Client: The target is the bacterial spore germination immunoglobulin-like domain-containing protein from Nocardioides marmoriginsengisoli: MLTASIMVAGLAGGAVAAPAEARTGYVVTVKTSARTATPGATIKVTGSVRPGAAGRSVSLQAYVRGAWKTIRTQKLSARSRFGFTPTVAGSGTLKLRVLKPRGRTHARGVSRVVTITLVKPAPQ

The starting design is a 67-residue minibinder: DMIILQLDENEYIILGPKNKDGNYVAFFFTRKNGKIYLRIEDENGKPIKKPKEVSEEEFKKIIEEAQ

How does it sit?

Consultant: Every structure and binding outcome here is predicted, not measured. The binder's first strand runs alongside a target strand, with backbone hydrogen bonds from M2, I4 and Q6 to target S91, A89 and T87. Binder I3 rests on target L94 and L118, L7 and I13 on I71, and L15 on V64. Binder D8 and E41 form salt bridges with target R72 and K69.

Client: Is the P17A+Y24F mutant worth pursuing for binding?

Consultant: Yes, it is predicted to bind better, and becomes the parent, the design that further changes build on. Binder loop residue 24 lies against target R65 with or without its hydroxyl, suggesting that the ring suffices. Loop residue 17 has no lasting target contact either way. The contacts don't explain the gain.

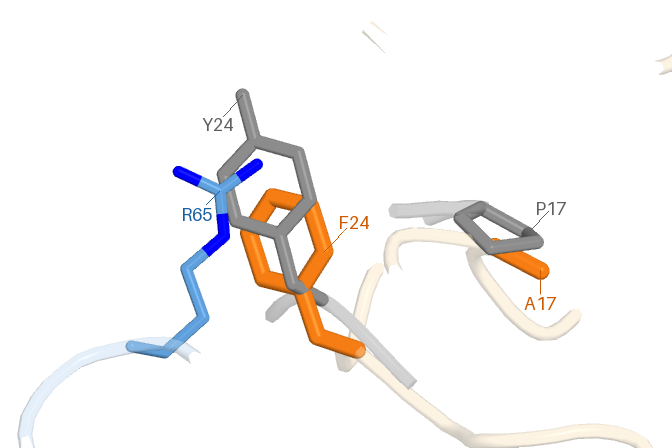
Y24F+P17A with target R65, showing old side chains in gray, new ones in orange and target residues in blue. The close-ups each come from a single predicted structure, whose polar contacts are dashed; the text goes by what most predictions agree on, which may be fewer bonds.

Client: Q6N+E41A: keep or toss, binding-wise?

Consultant: Toss; predicted binding worsens sharply, and the mutant has no reliable placement. Binder Q6 bonds to target T87 through its backbone, which asparagine could also do. Alanine in the fourth strand cannot replace E41's salt bridge to target K69, so that is the likelier cause, though the changes aren't separated.

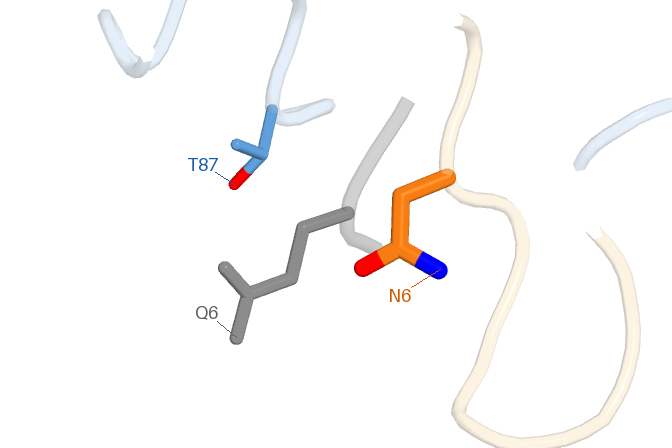
Q6N with target T87.

Client: Would L7D+E41V bind the target less well than the parent?

Consultant: Yes, far less well in the prediction, with no dependable arrangement. Binder L7 lies against target R72 in the parent. Aspartate might seem a good partner for arginine, but it gives up nonpolar surface, while valine removes the charge facing target K69. Either loss could matter.

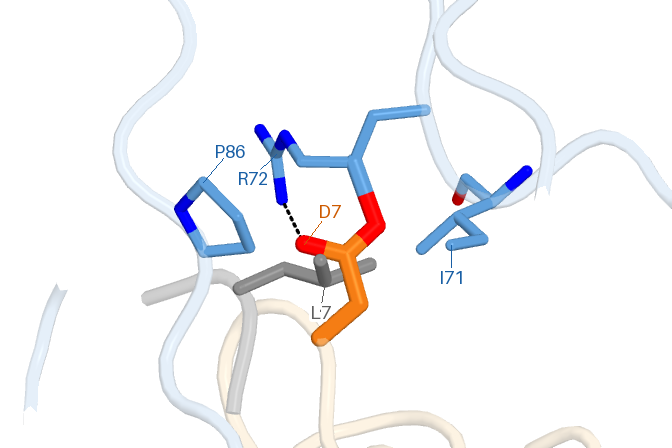
L7D with target I71, R72 and P86.

Client: Suppose I say D1E+L15I would impair recognition of the target. True?

Consultant: True, predicted recognition is impaired. Binder D1 hydrogen-bonds to target S91 and touches G92, whereas the longer glutamate keeps only the G92 contact. In the second strand, isoleucine still meets target V64 as leucine does. The lost bond may be responsible, though the altered branching could contribute.

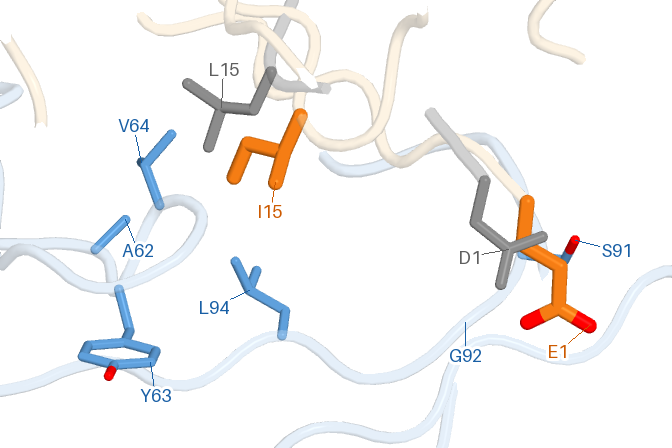
D1E+L15I with target A62, Y63, V64, S91, G92 and L94.

Client: Does L7A+E11R strengthen or weaken the complex?

Consultant: It greatly weakens the modelled complex. Binder residue 7 shrinks and touches target I71 instead of R72. In the second strand, E11 only grazes R72, but arginine puts a like charge nearby. Repulsion and lost packing plausibly outweigh new contacts from binder L5 and Q6 to target I71 and T87.

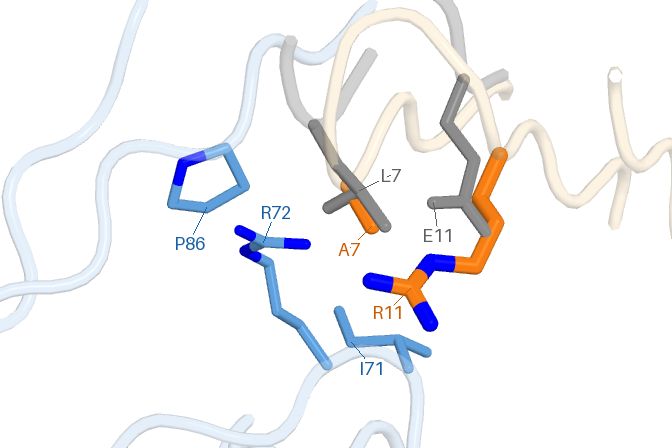
L7A+E11R with target I71, R72 and P86.

Client: Is D1N+N44S worth pursuing?

Consultant: Yes, it is expected to bind better, and becomes the parent. Binder N1 keeps the hydrogen bond to target S91 while shedding a negative charge and the G92 contact. Loop residue 44 has no consistent target contact before or after, but its neighbor E43 gains a salt bridge to target R65. That may explain the improvement, though neither change can claim it alone.

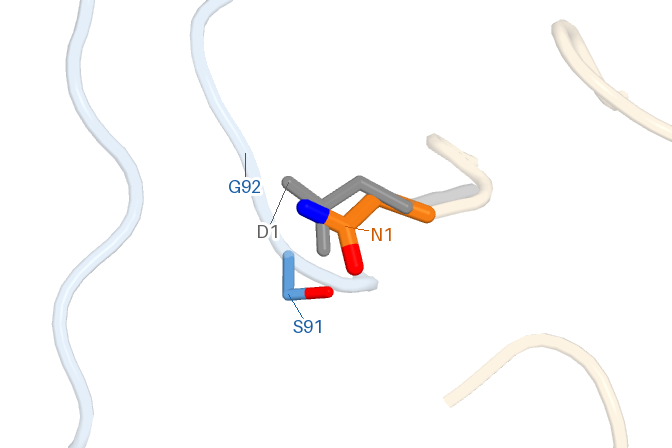
D1N with target S91 and G92.

Client: N1E+M2K: keep or toss?

Consultant: Toss; computed binding is much worse, with no trustworthy pose. In the parent, both binder residues hydrogen-bond to target S91, M2 through its backbone. Two long, charged side chains may unsettle this end of the strand pairing. Glutamate at position 1 again accompanies a loss, and again has a partner change.

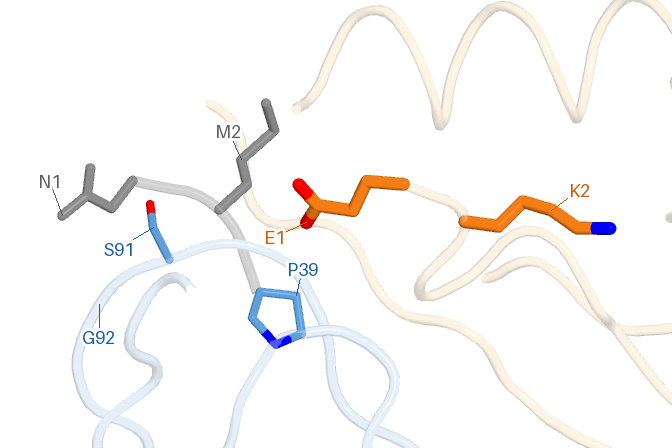
N1E+M2K laid onto the parent's pose, with target P39, S91 and G92.

Client: Would L7H+Q67H bind less well than the parent?

Consultant: Yes, far less well by prediction, and its placement is uncertain. Binder L7 covers target I71 and R72, while the terminal Q67 only brushes A89 and G90. I suspect the polar ring is a poor substitute for leucine, but Q67H could contribute.

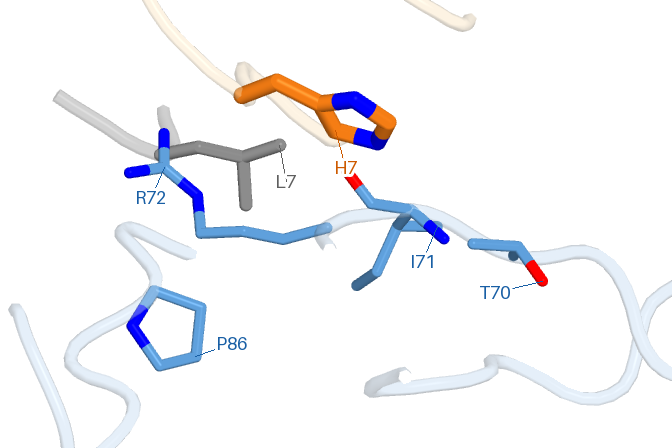
L7H with target T70, I71, R72 and P86.

Client: F24R+G45Y would impair recognition. True?

Consultant: True, predicted recognition is severely impaired, leaving no credible arrangement. Binder F24 leans on target R65, where another arginine could be repelled. Loop residue G45 skims target K69, and tyrosine might crowd that spot or distort a turn that needs glycine's flexibility.

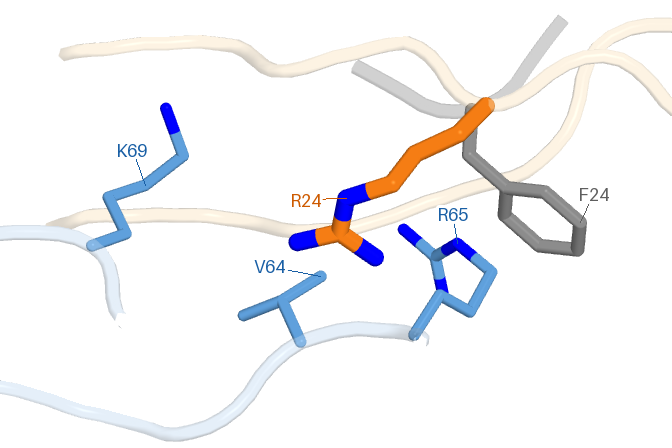
F24R laid onto the parent's pose, with target V64, R65 and K69.

Client: Does L5R+F24M strengthen or weaken the complex?

Consultant: It weakens the predicted complex greatly, with no settled pose. L5, in the binder's first strand, sits against target L94, so arginine would bring a charge to a nonpolar contact. Methionine also removes the ring beside target R65. Both could hurt.

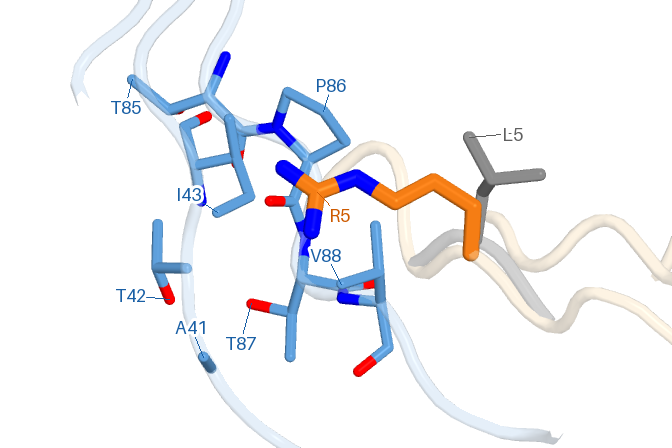
L5R laid onto the parent's pose, with target A41, T42, I43 and T85 through V88.

Client: Is E11R+Q67L worth pursuing?

Consultant: No, it is predicted to bind far worse and cannot be placed reliably. In this parent, binder E11 forms a salt bridge with target R72, while Q67 hardly reaches A89 and G90. Charge reversal is the likelier problem, consistent with L7A+E11R, although neither mutant isolates it.

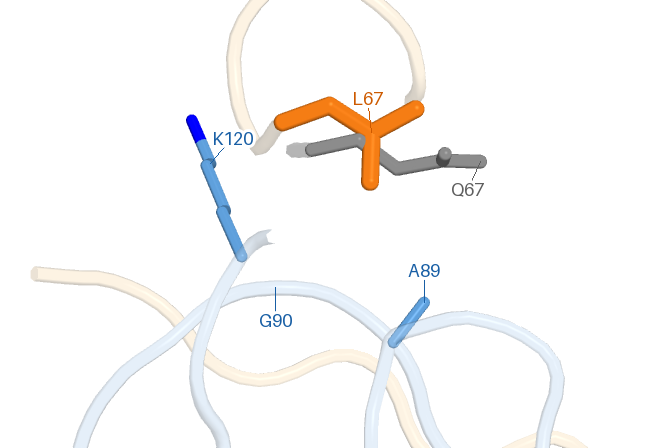
Q67L with target A89, G90 and K120.

Client: E43H+Q67R: keep or toss?

Consultant: Toss; modelled binding worsens. Binder E43 lies against target R65 and pairs with its charge, whereas histidine makes only glancing contact with V64, R65, A67 and K69. Binder residue 67 stays marginal beside target A89 and G90, which points toward the lost salt bridge.

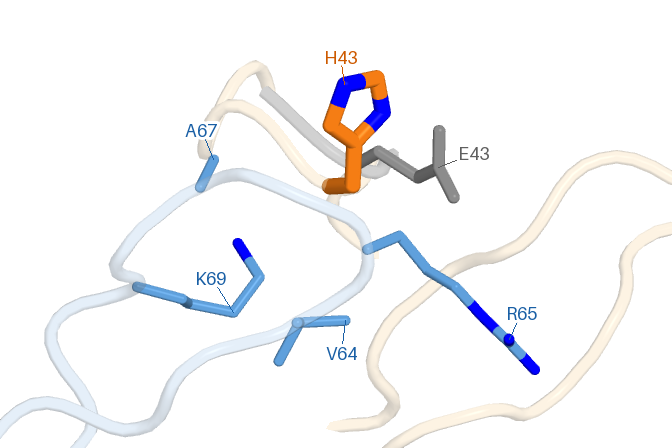
E43H with target V64, R65, A67 and K69.

Client: Would Q6F+L7Y bind less well than the parent?

Consultant: Yes, it is expected to bind far less well, with no convincing placement. Binder Q6 pairs its backbone with target T87, and L7 fits against I71 and R72. Adjacent aromatic rings may be too bulky to let the strands meet.

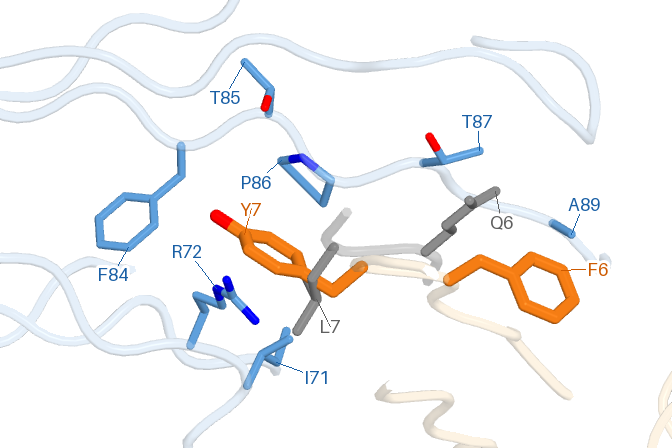
Q6F+L7Y with target I71, R72, F84 through T87, and A89.

Client: L5V+F24Y would impair recognition. True?

Consultant: True, computed recognition is greatly impaired. Binder L5 reaches target L94, but the shorter valine only grazes it, along with I71, P86 and T87. The restored Y24 still meets target R65, and a new backbone hydrogen bond from binder Q67 to target K120 doesn't compensate. Looser packing is a plausible cause, though undoing Y24F may add to it.

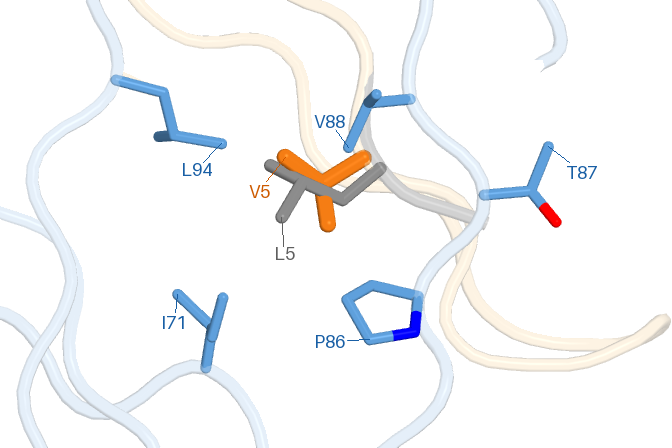
L5V with target I71, P86, T87, V88 and L94.

Client: Does I4M+E43D strengthen or weaken the complex?

Consultant: It weakens it sharply in the prediction, and the pose becomes uncertain. Binder I4 both touches target A89 and bonds to its backbone; methionine lacks the branching that favors a strand. Aspartate keeps E43's charge but may fall short of target R65. Even conservative changes can be costly together.

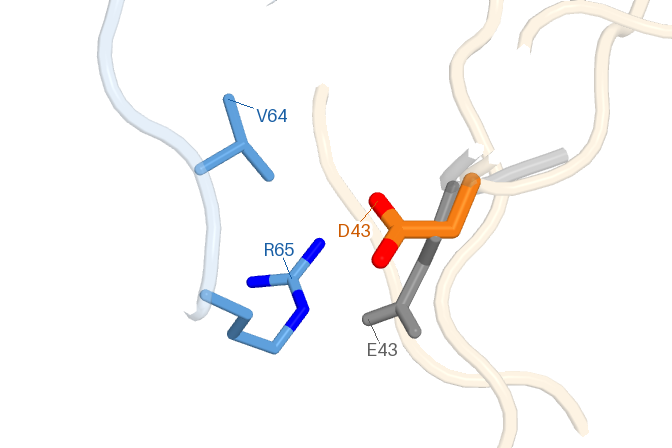
E43D laid onto the parent's pose, with target V64 and R65.

Client: Is F24L+E41M worth pursuing?

Consultant: No, predicted binding is worse. Leucine still touches target R65, and methionine touches K69 but cannot form E41's salt bridge. Binder I3 gains contacts with target G92 and T93, while binder N1 loses its bond to S91 and A26 its contact with K69. Packing alone seems not to replace the charge, though the missing ring may matter too.

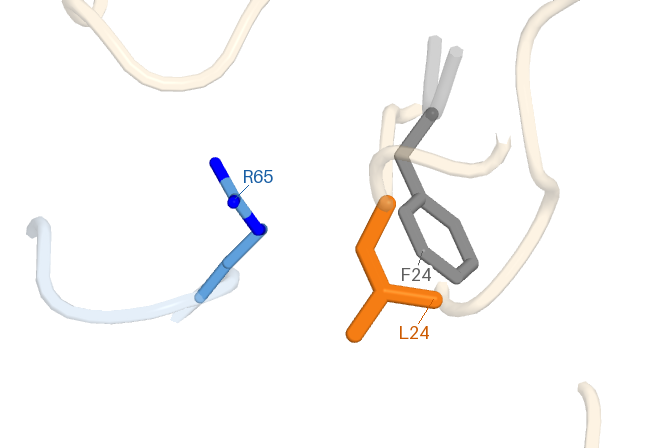
F24L with target R65.

Client: A26I+F28Y: keep or toss?

Consultant: Keep; predicted binding improves, and both changes carry forward. They sit in the binder's third strand. Residue 26 touches target K69 before and after, and isoleucine may cover more of the lysine's hydrocarbon stem. F28 brushes target K69 and T70, and tyrosine only K69. The contacts don't establish which change helps.

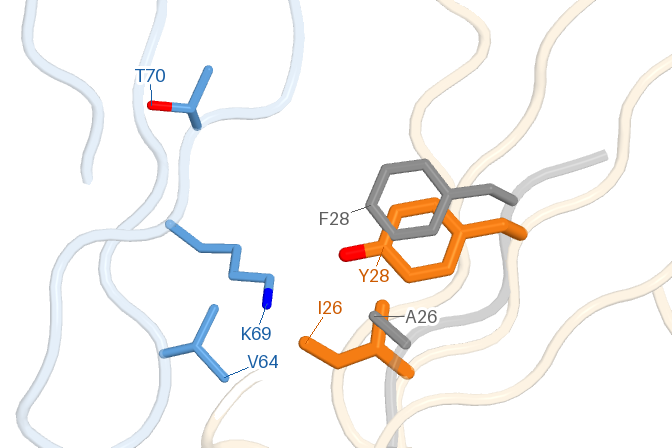
A26I+F28Y with target V64, K69 and T70.

Client: Which design comes out best overall?

Consultant: The one carrying D1N+P17A+Y24F+A26I+F28Y+N44S. It is predicted to bind far better than the start, with a confidently modelled interface. Its sequence is: NMIILQLDENEYIILGAKNKDGNFVIFYFTRKNGKIYLRIEDESGKPIKKPKEVSEEEFKKIIEEAQ

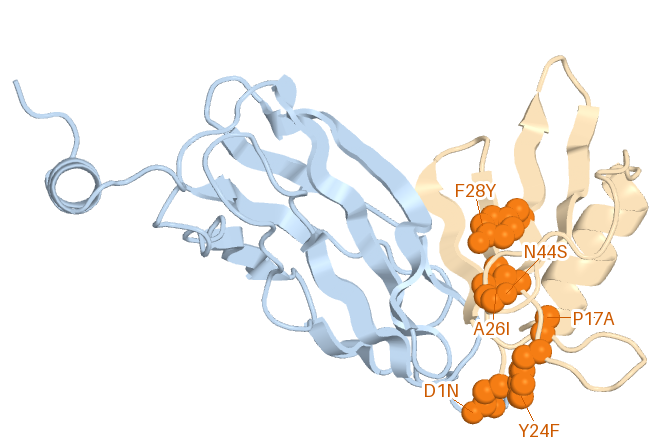
The whole final complex, with the target pale blue, the binder pale orange and side chains that differ from the start as orange spheres.

Client: What does this target want from a binder?

Consultant: The predictions favor a binder strand paired with target S91, A89 and T87 through the backbones of residues 2, 4 and 6, with N1 also bonding to S91. Nonpolar side chains support it: I3 and L5 on target L94, I4 on A89, L7 and I13 on I71, and L15 on V64.

They also favor acids facing the target's basic residues: binder D8 and E11 at R72, E41 at K69, and E43 at R65. Beside those, phenylalanine at 24 suits R65 and isoleucine at 26 suits K69.

Because the changes come in pairs, these individual preferences are inferences. The predictions argue against replacing the leucines at 5 and 7, putting arginine at 11 or 24, putting glutamate at 1, removing the charge at 41, and shortening or neutralizing E43.